Substitutions in a minibinder against a metallophosphoesterase

The target is a metallophosphoesterase, with the sequence: MLVLGDAHASDTARRETLLAIYRALEPEYVVQAGDLELYDPPAPTWFIAGNNEDLDVIEALRAGEEPPTRVTATLLASTAATVDGWRVAGLSGNYAPTKYDCTRTELEGDRRRHFTHEDVERAATLSDVDILVTHEAPTGLLSYGYDPGCEHIDGLLETLSPALCLVGHHHRHRETEIDGTRVVSLAPAWERYYTLEGDPDGFSLETTDHDCGPHTGAAGTRPQ

The starting minibinder has the sequence: MIPLTDEALEVWKETVAKAEARGRVTPELLEAIQEVVANYKAGKRVITKEQGDIFQDAFNDNA

Computed backbone of the complex, before any changes:
């Protein structure tokens, strides 16, 4: 299956790069780790919401209601699906410590981008999860002179014990292992894409760099 | 109180600049960055949990 980090497809150059990946690879299955901003991609795509999304679209999909635009991608919002033989679960939204204890219905306007304790609790009820996809990182994966990780994702990893956890948001390729879970922070789709092969008992995640990176003369991509 | 490094401070200054460019800066965020920068110049390399939460909100919203 194809695995993608942040796409930022509301930007014209980033959209063109994303669509070039789909066109070149013709993937059967795509898992995308948030900040997608293109909801009718040309191949079967399962995604989580990041901090940059069309919130009216995301909220309609969370509610199981008709979205305001054409949507063919599948949102994973504390839900799971079988993707290329893998049971993939997603936690949609970004972490806001000052709003985590709110209910979903208390979030208004731009606050609708956040996940709450209810979203994490619901995700924790999922069974047989092979891959967890989150936009935010667990602790121990990244450092900016402090650990930007979310402790509630640590708890989710402990409860679900997936073989693989895929993270977006930080625009950095990083890897670690947490209690037998391989945890990968994904570089953004405008820099590279990933190919997942195998099964939960033995798999590889290969990375391929783009010529359309931020310093190339090809169709413009912008770093975030 | 939580330790504040040079690297963390630069990340949070960048976060405030991104929030400002997007019209997402709040009075709480401005007050927090101004207070932290002033303390940092005075040699106080710590932040409160409340300040850390405000910065984490802003970082996660604007990254």
């Amino acid at each position: 299956m194809l695995v993608l980090g942040d796409a930022h497809a509301s930007d014209t150059a980033r959209r063109e790069t994303l669509l070039a990946i789909y066109r070149a690879l013709e993937p059967e299955y795509v898992v995308q780790a948030g900040d997608l901003e293109l909801y009718d991609p040309p191949a079967p795509t399962w995604f989580i919401a990041g901090n940059n999304e069309d919130l009216d679209v995301i909220e309609a999909l969370r509610a199981g209601e008709e979205p305001p635009t054409r949507v063919t991608a599948t949102l994973l919002a504390s839900t799971a699906a079988t993707v290329d033989g893998w049971r993939v679960a997603g936690l949609s939204g970004n972490y806001a410590p000052t709003k985590y204890d709110c209910t979903r219905t208390e979030l208004e306007g731009d606050r609708r981008r956040h996940f709450t304790h209810e979203d994490v609790e619901r995700a924790a009820t999922l069974s047989d999860v092979d891959i967890l996809v989150t936009h935010e990182a667990p602790t121990g994966l990244l450092s900016y002179g402090y650990d930007p990780g979310c402790e509630h994702i640590d708890g989710l990893l402990e409860t679900l014990s997936p073989a693989l956890c895929l993270v977006g948001h930080h625009h950095r390729h990083r890897e670690t292992e947490i209690d037998g879970t391989r945890v990968v922070s994904l570089a953004p789709a405008w820099e590279r894409y990933y190919t997942l092969e195998g099964d939960p008992d033995g798999f590889s995640l290969e990375t391929t760099d783009h010529d359309c990176g931020p310093h190339t003369g090809a169709a413009g991509t912008r770093p975030q | 109180m939580i330790p504040l490094t040079d690297e963390a401070l630069e990340v949070w200054k960048e976060t405030v600049a991104k929030a400002e460019a997007r019209g997402r800066v709040t009075p709480e965020l401005l007050e927090a960055i101004q207070e932290v920068v002033a303390n940092y110049k005075a040699g106080k390399r710590v932040i409160t949990k409340e300040q850390g939460d405000i910065f984490q909100d802003a970082f996660n919203d604007n990254a």

All structures and outcomes here are computed predictions, untested by experiment.

With p.Ala8Asp, p.Asp53Phe and p.Asp61Ser, the binder is predicted to grip the target far less well than the starting design, our first baseline. In that design, Ala8 of helix 1 rests against target Tyr146. In helix 3, Asp53 rests against target Pro97, and Asp61 hydrogen-bonds to target Asn94 and His114. The mutant has no reliable modelled position, so its contacts are unknown and no single substitution can be blamed.

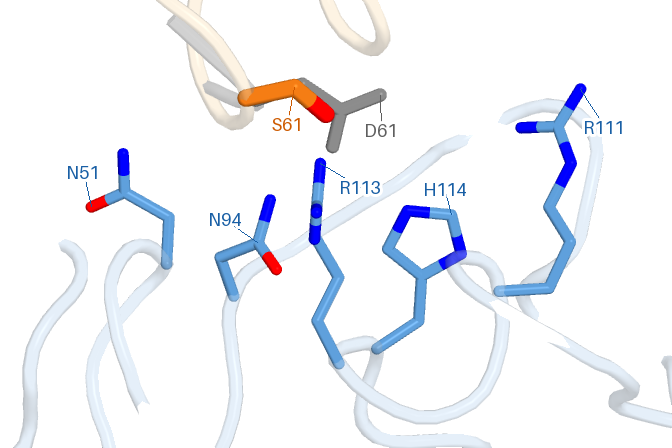
The p.Asp61Ser site, overlaid on the earlier design's pose near target Asn51, Asn94 and His114, with the old side chain gray, the new one orange and target residues blue. Dashes in these pictures mark polar contacts in a single prediction; some don't hold up in repeat predictions, and the text doesn't count them.

The predicted interaction of the mutant carrying p.Glu7Ala, p.Asp53Gly and p.Asn60Arg loses much strength against the baseline. Binder Glu7, in helix 1, normally lies along target Tyr144 and Gly145. Binder Asn60, in helix 3, fits against target Glu136 and hydrogen-bonds to His169 and the backbone of Tyr95. Arginine may be too long for that space, and glycine tends to loosen a helix, but the mutant cannot be placed well enough to tell.

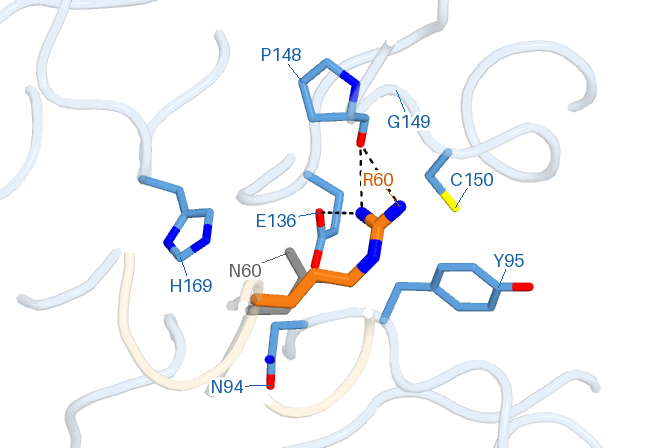
The p.Asn60Arg site, with target Asn94, Tyr95, Glu136 and His169.

Against the target, the form with p.Glu7Gln, p.Asp61Gln and p.Ala63Pro is expected to perform far worse than the baseline. Ala63, the binder's last residue, touches target His169 and makes backbone hydrogen bonds to target Asn51 and Asn52. Proline would constrain that backbone, while the glutamines remove negative charges. These are only possible causes, since the modelled complex is again uncertain.

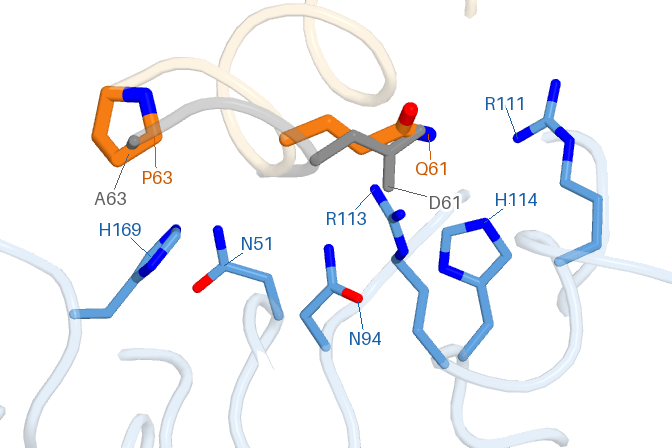
The p.Asp61Gln and p.Ala63Pro sites, with target Asn51, Asn94, His114 and His169.

With p.Arg24Asp, p.Val25Ala and p.Gly52His, the predicted association with the target improves, and this mutant becomes the baseline. Binder Arg24, in a loop, sat near the positive target Arg113. Aspartate removes that repulsion but lies near the negative target Asp110 instead. Binder position 25 makes no lasting contact before or after, and the new His52 only grazes target Tyr146. Replacing glycine may steady helix 3, but the contacts give no clear explanation, and the gain belongs to the substitutions as a group.

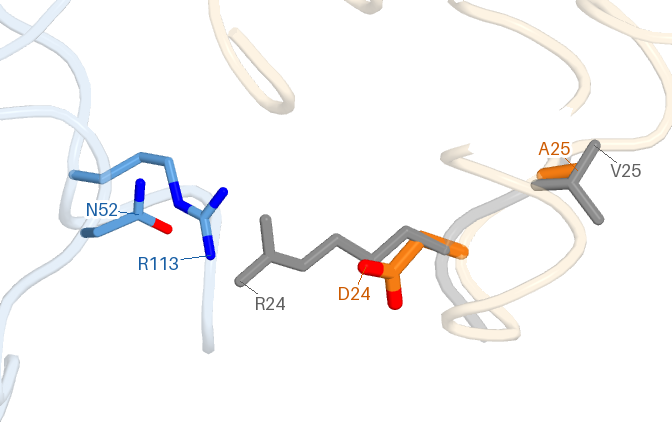
The p.Arg24Asp and p.Val25Ala sites, with target Asn52 and Arg113.

The mutant with p.Trp12Leu, p.Asn60Thr and p.Asp61Tyr is set aside, as its predicted binding is far weaker. Binder Trp12, in helix 1, both presses against target Tyr146 and hydrogen-bonds to it, and a leucine side chain cannot make that bond. Threonine and tyrosine also reshape the polar pair at binder positions 60 and 61. No dependable arrangement emerges to show which change matters most.

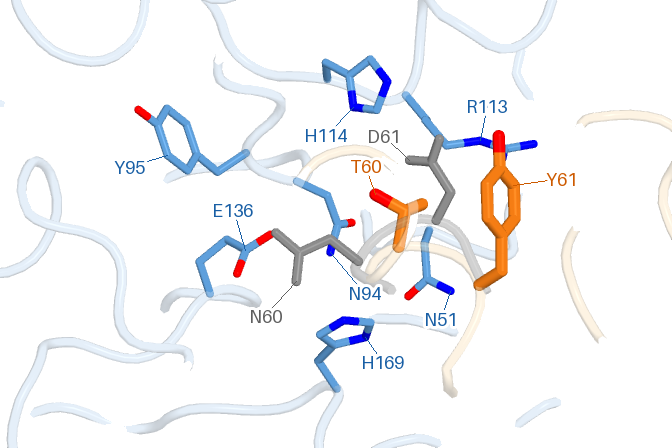
The p.Asn60Thr and p.Asp61Tyr sites, with target Asn94, Tyr95, His114 and Glu136.

With p.Asn62Tyr, the binder is predicted to grip the target about as well as before, and the baseline stands. Either side chain, late in helix 3, merely brushes target Asn51, so the larger ring finds little to do. Nearby, binder Asp61 loses its backbone bond to target Arg113, and binder Ala63 its contacts with target Asn51 and His169, at no evident net cost.

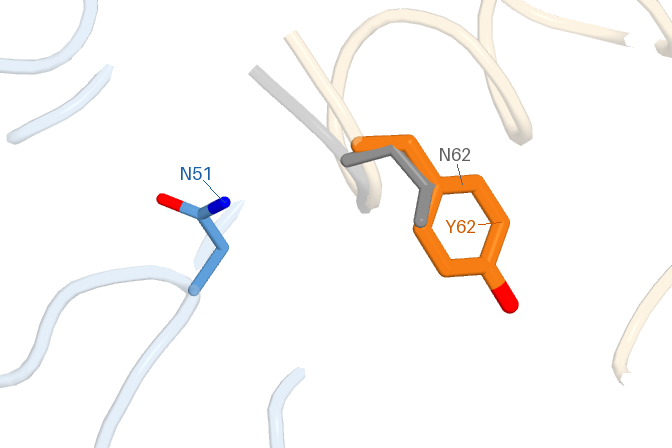
The p.Asn62Tyr site, with target Asn51.

The modelled interaction of the p.Phe59Asp mutant is much weaker than that of the baseline. Binder Phe59, in helix 3, lies against the ring of target Tyr144. Aspartate gives this up and instead touches and hydrogen-bonds to target Tyr146. Helix 1 changes its hold too: Val11 meets target Tyr146, but Thr5 and Glu7 lose their bonds to the backbone of target Gly145, and Glu7 leaves Tyr144. A small charged group, even with a new hydrogen bond, appears a poor replacement for a broad hydrophobic ring here.

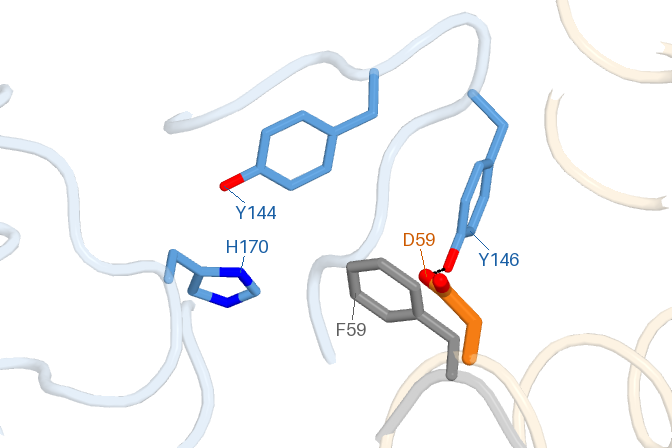
The p.Phe59Asp site, with target Tyr144, Tyr146 and His170.

The p.Asp61Met form is expected to perform worse against the target than the baseline. Binder Asp61 hydrogen-bonds to target Asn94 and His114 through its side chain, and to target Asn51 and Arg113 through its backbone. Methionine only skims these residues, and binder Asn60 also loses its backbone bond to target Asn51. A new salt bridge from binder Asp57 to target Arg111 does not compensate. This polar site seems to need a hydrogen-bond acceptor more than it needs hydrophobic bulk.

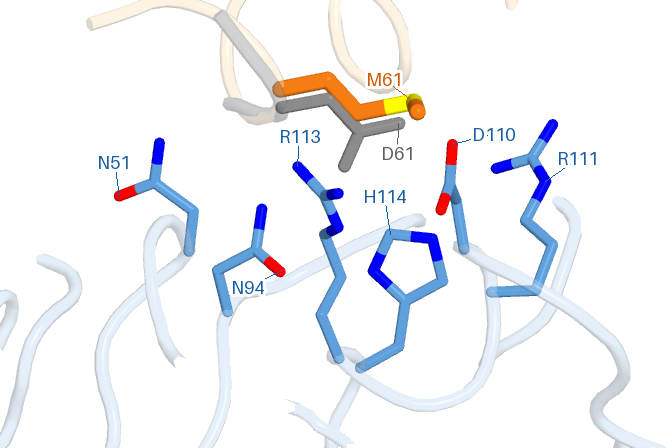
The p.Asp61Met site, with target Asn51, Asn94, Arg111, Arg113 and His114.

With p.Ala8Leu, p.Phe59Met and p.Asp61Tyr, the computed association deteriorates sharply. Leucine adds bulk where binder Ala8 meets target Tyr146, methionine removes the ring facing target Tyr144, and tyrosine replaces the carboxylate at binder position 61. Any of these could contribute, and the mutant's placement is too doubtful to distinguish them.

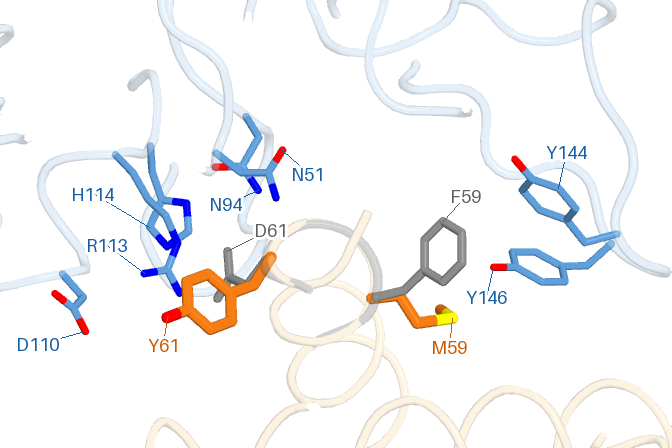
The p.Asp61Tyr and p.Phe59Met sites, with target Asn94, His114, Tyr144 and Tyr146.

The mutant with p.Arg22Asn, p.Asn60His and p.Ala63Asp is predicted to bind far more weakly and is set aside. Binder position 22, in helix 1, has no stable contact in either form. His60 hydrogen-bonds to target Glu136 and lies against target Tyr95, but lacks the bonds that asparagine made to Asn51 and the Tyr95 backbone. Asp63 leaves target His169 and approaches target Asp35, a like charge. Binder Glu7 and Ala8 also slip from target Tyr144 and Tyr146. Repulsion and an altered fit are both plausible causes.

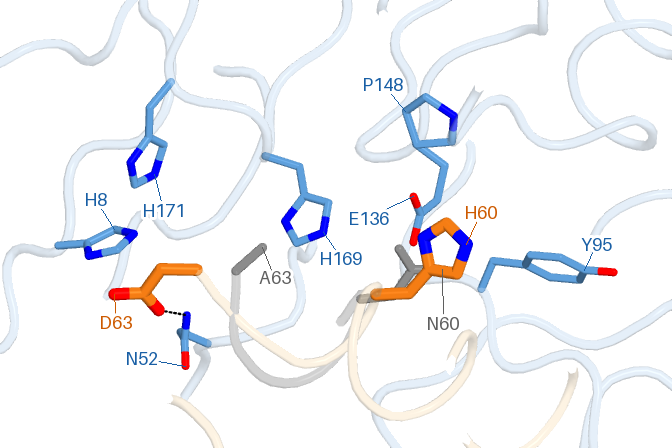
The p.Asn60His and p.Ala63Asp sites, with target Asn52, Tyr95, Glu136 and His169.

With p.Ala8Val, p.Gln56Leu and p.Asp61Lys, the binder's predicted grip is far worse. Binder Gln56, in helix 3, rests on target Pro97 and hydrogen-bonds to the backbone of target Pro148, a bond leucine cannot supply. Valine enlarges binder position 8, and lysine reverses the charge at position 61. The model finds no convincing placement, so their separate effects remain unknown.

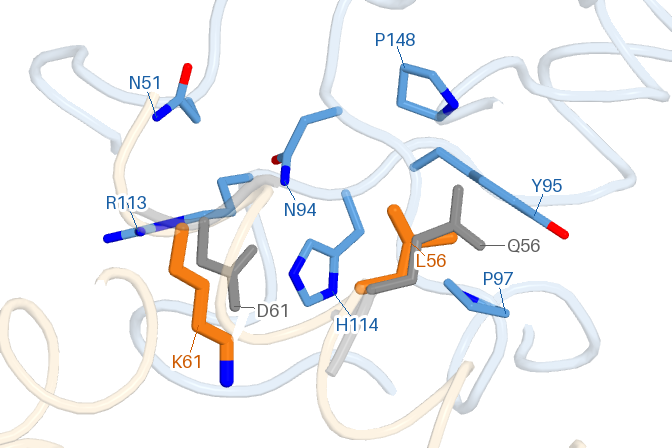
The p.Gln56Leu and p.Asp61Lys sites, overlaid on the earlier design's pose, with target Asn94, Pro97, His114 and Pro148.

The interaction of the p.Asp61Arg mutant is predicted to lose much of the baseline's strength. The hydrogen bonds of aspartate disappear, and a positive charge now sits beside target Arg111 and Arg113. Binder Asp57 gains a salt bridge to Arg111 but loses its bond to the backbone of target Thr98, and binder Glu7 and Asn60 also lose contacts. The loss exceeds that with neutral methionine, which suggests that repulsion adds to the cost of the missing bonds.

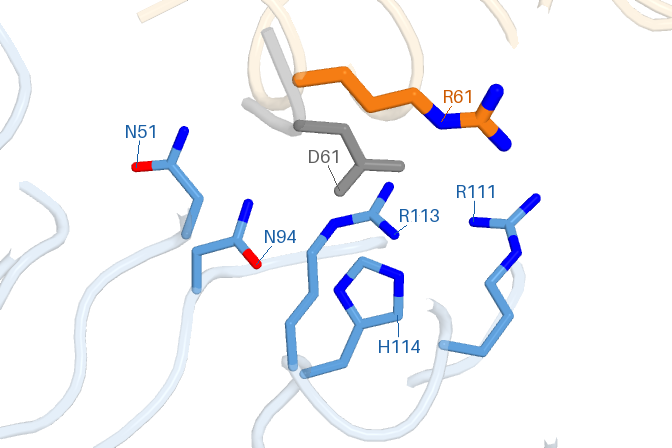
The p.Asp61Arg site, with target Asn94, Arg111, Arg113 and His114.

Against the target, the p.Asp53Gln form performs worse than the baseline in the prediction. Both side chains rest on target Pro97, and the mutant even adds a hydrogen bond from binder Arg22 to target Asn52. The contacts do not account for this loss.

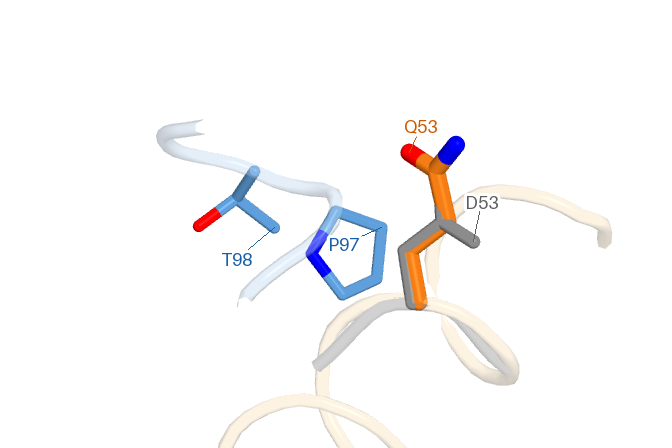
The p.Asp53Gln site, with target Pro97 and Thr98.

With p.Gln56Arg, the modelled association seems to hold, and the baseline is unchanged. Arginine stays on target Pro97, trades the backbone bond with Pro148 for one with Gly149, touches Tyr95 and forms a salt bridge with Glu151. Meanwhile binder Glu7 loses contact with target Tyr144 and the bond to Gly145, and binder Ala8 leaves target Tyr146. The gains on helix 3 may be cancelled by the losses on helix 1.

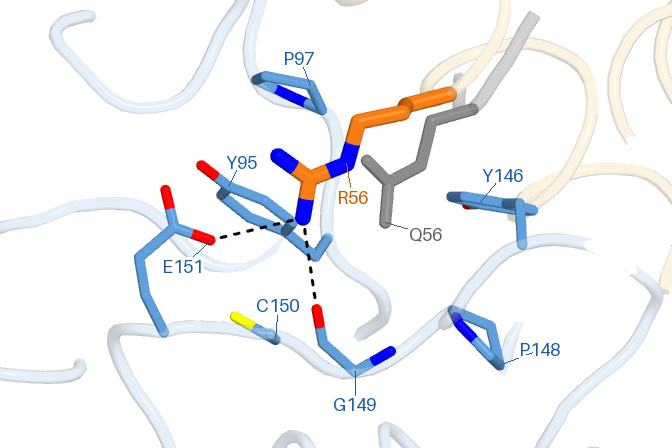
The p.Gln56Arg site, with target Tyr95, Pro97, Pro148, Gly149 and Glu151.

The p.Ala63Leu mutant is predicted to bind better and becomes the baseline. Leucine keeps the backbone bond to target Asn51 and the contact with target His169, and it also reaches target His170. Binder Gln56 gains a hydrogen bond to target Tyr146, and binder Asn60 a backbone bond to His169. The larger hydrophobic side chain probably covers the histidine rings more fully and helps seat the end of helix 3.

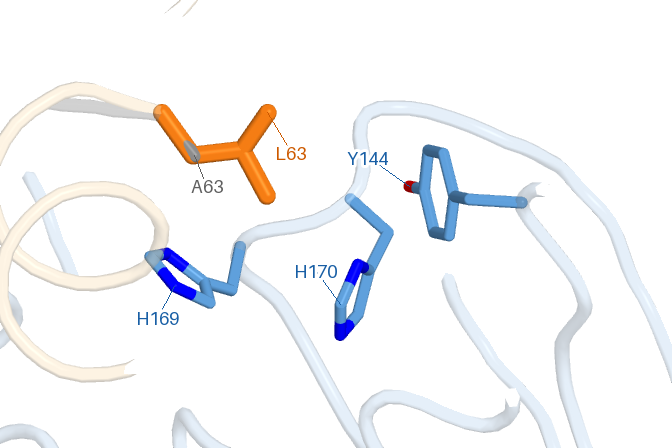
The p.Ala63Leu site, with target Tyr144, His169 and His170.

With p.Glu7Ile, p.Asn60Gly and p.Leu63Asp, the binder is expected to grip the target far less well. Ile7 still touches target Gly145, but loses the hydrogen bond to it and the contact with Tyr144. Gly60 keeps its backbone bonds, yet has no side chain to engage target Tyr95 and Glu136. Asp63 leaves target His169 and His170 for His171, with backbone bonds to target His8 and Asn52. Binder Asp61 gains a salt bridge to target Arg113, but the combined loss of fitted side chains probably outweighs it.

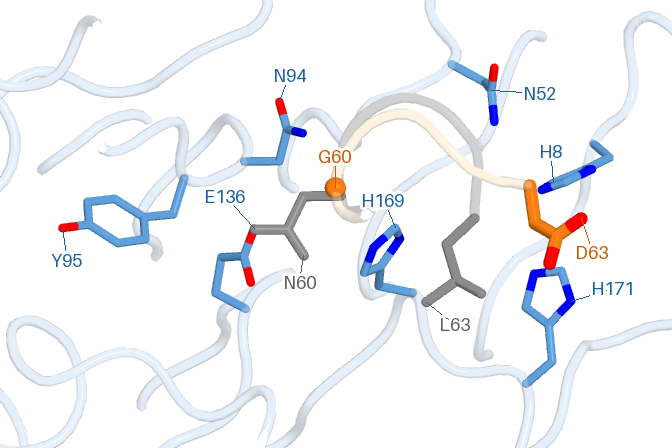
The p.Leu63Asp and p.Asn60Gly sites, with target His8, Asn52, Tyr95, Glu136, His169 and His171.

The best design overall carries p.Arg24Asp, p.Val25Ala, p.Gly52His and p.Ala63Leu. It is predicted to bind far better than the starting design, with a confidently modelled interface.

Its sequence is: MIPLTDEALEVWKETVAKAEARGDATPELLEAIQEVVANYKAGKRVITKEQHDIFQDAFNDNL

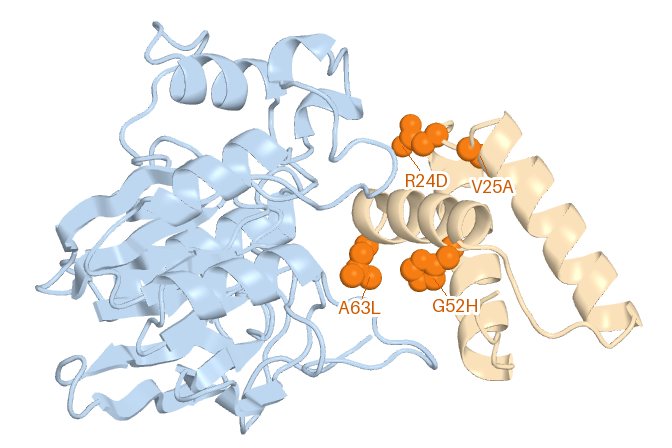
The whole final complex, with the target pale blue, the binder pale orange and the side chains that differ from the start as orange spheres.

The predictions favor a binder that holds the target's loops with helix 3, supported by helix 1. The clearest preferences, each tested by a single substitution, are an aromatic ring over aspartate at binder position 59, against target Tyr144; aspartate at 61, bonded to target Asn94 and His114 and paired with Arg111; and leucine over alanine at 63, across target His169 and His170. Aspartate is also favored over glutamine at 53, for unclear reasons. Position 56 accepts glutamine or arginine, and position 62 asparagine or tyrosine.

Evidence elsewhere is weaker. Binder Asn60, between target Tyr95 and Glu136, and Glu7, Ala8 and Trp12, along target Tyr144 to Tyr146, are worth keeping, although they are only ever replaced alongside other residues. Asp24, Ala25 and His52 are likewise supported only as a group. Binder Thr5, bonded to target Gly145, and Asp57, bonded to target Thr98, are untested. The predictions argue against a positive or hydrophobic side chain at binder position 61, a negative one at 59 and perhaps 63, and new contacts that come at the expense of helix 1.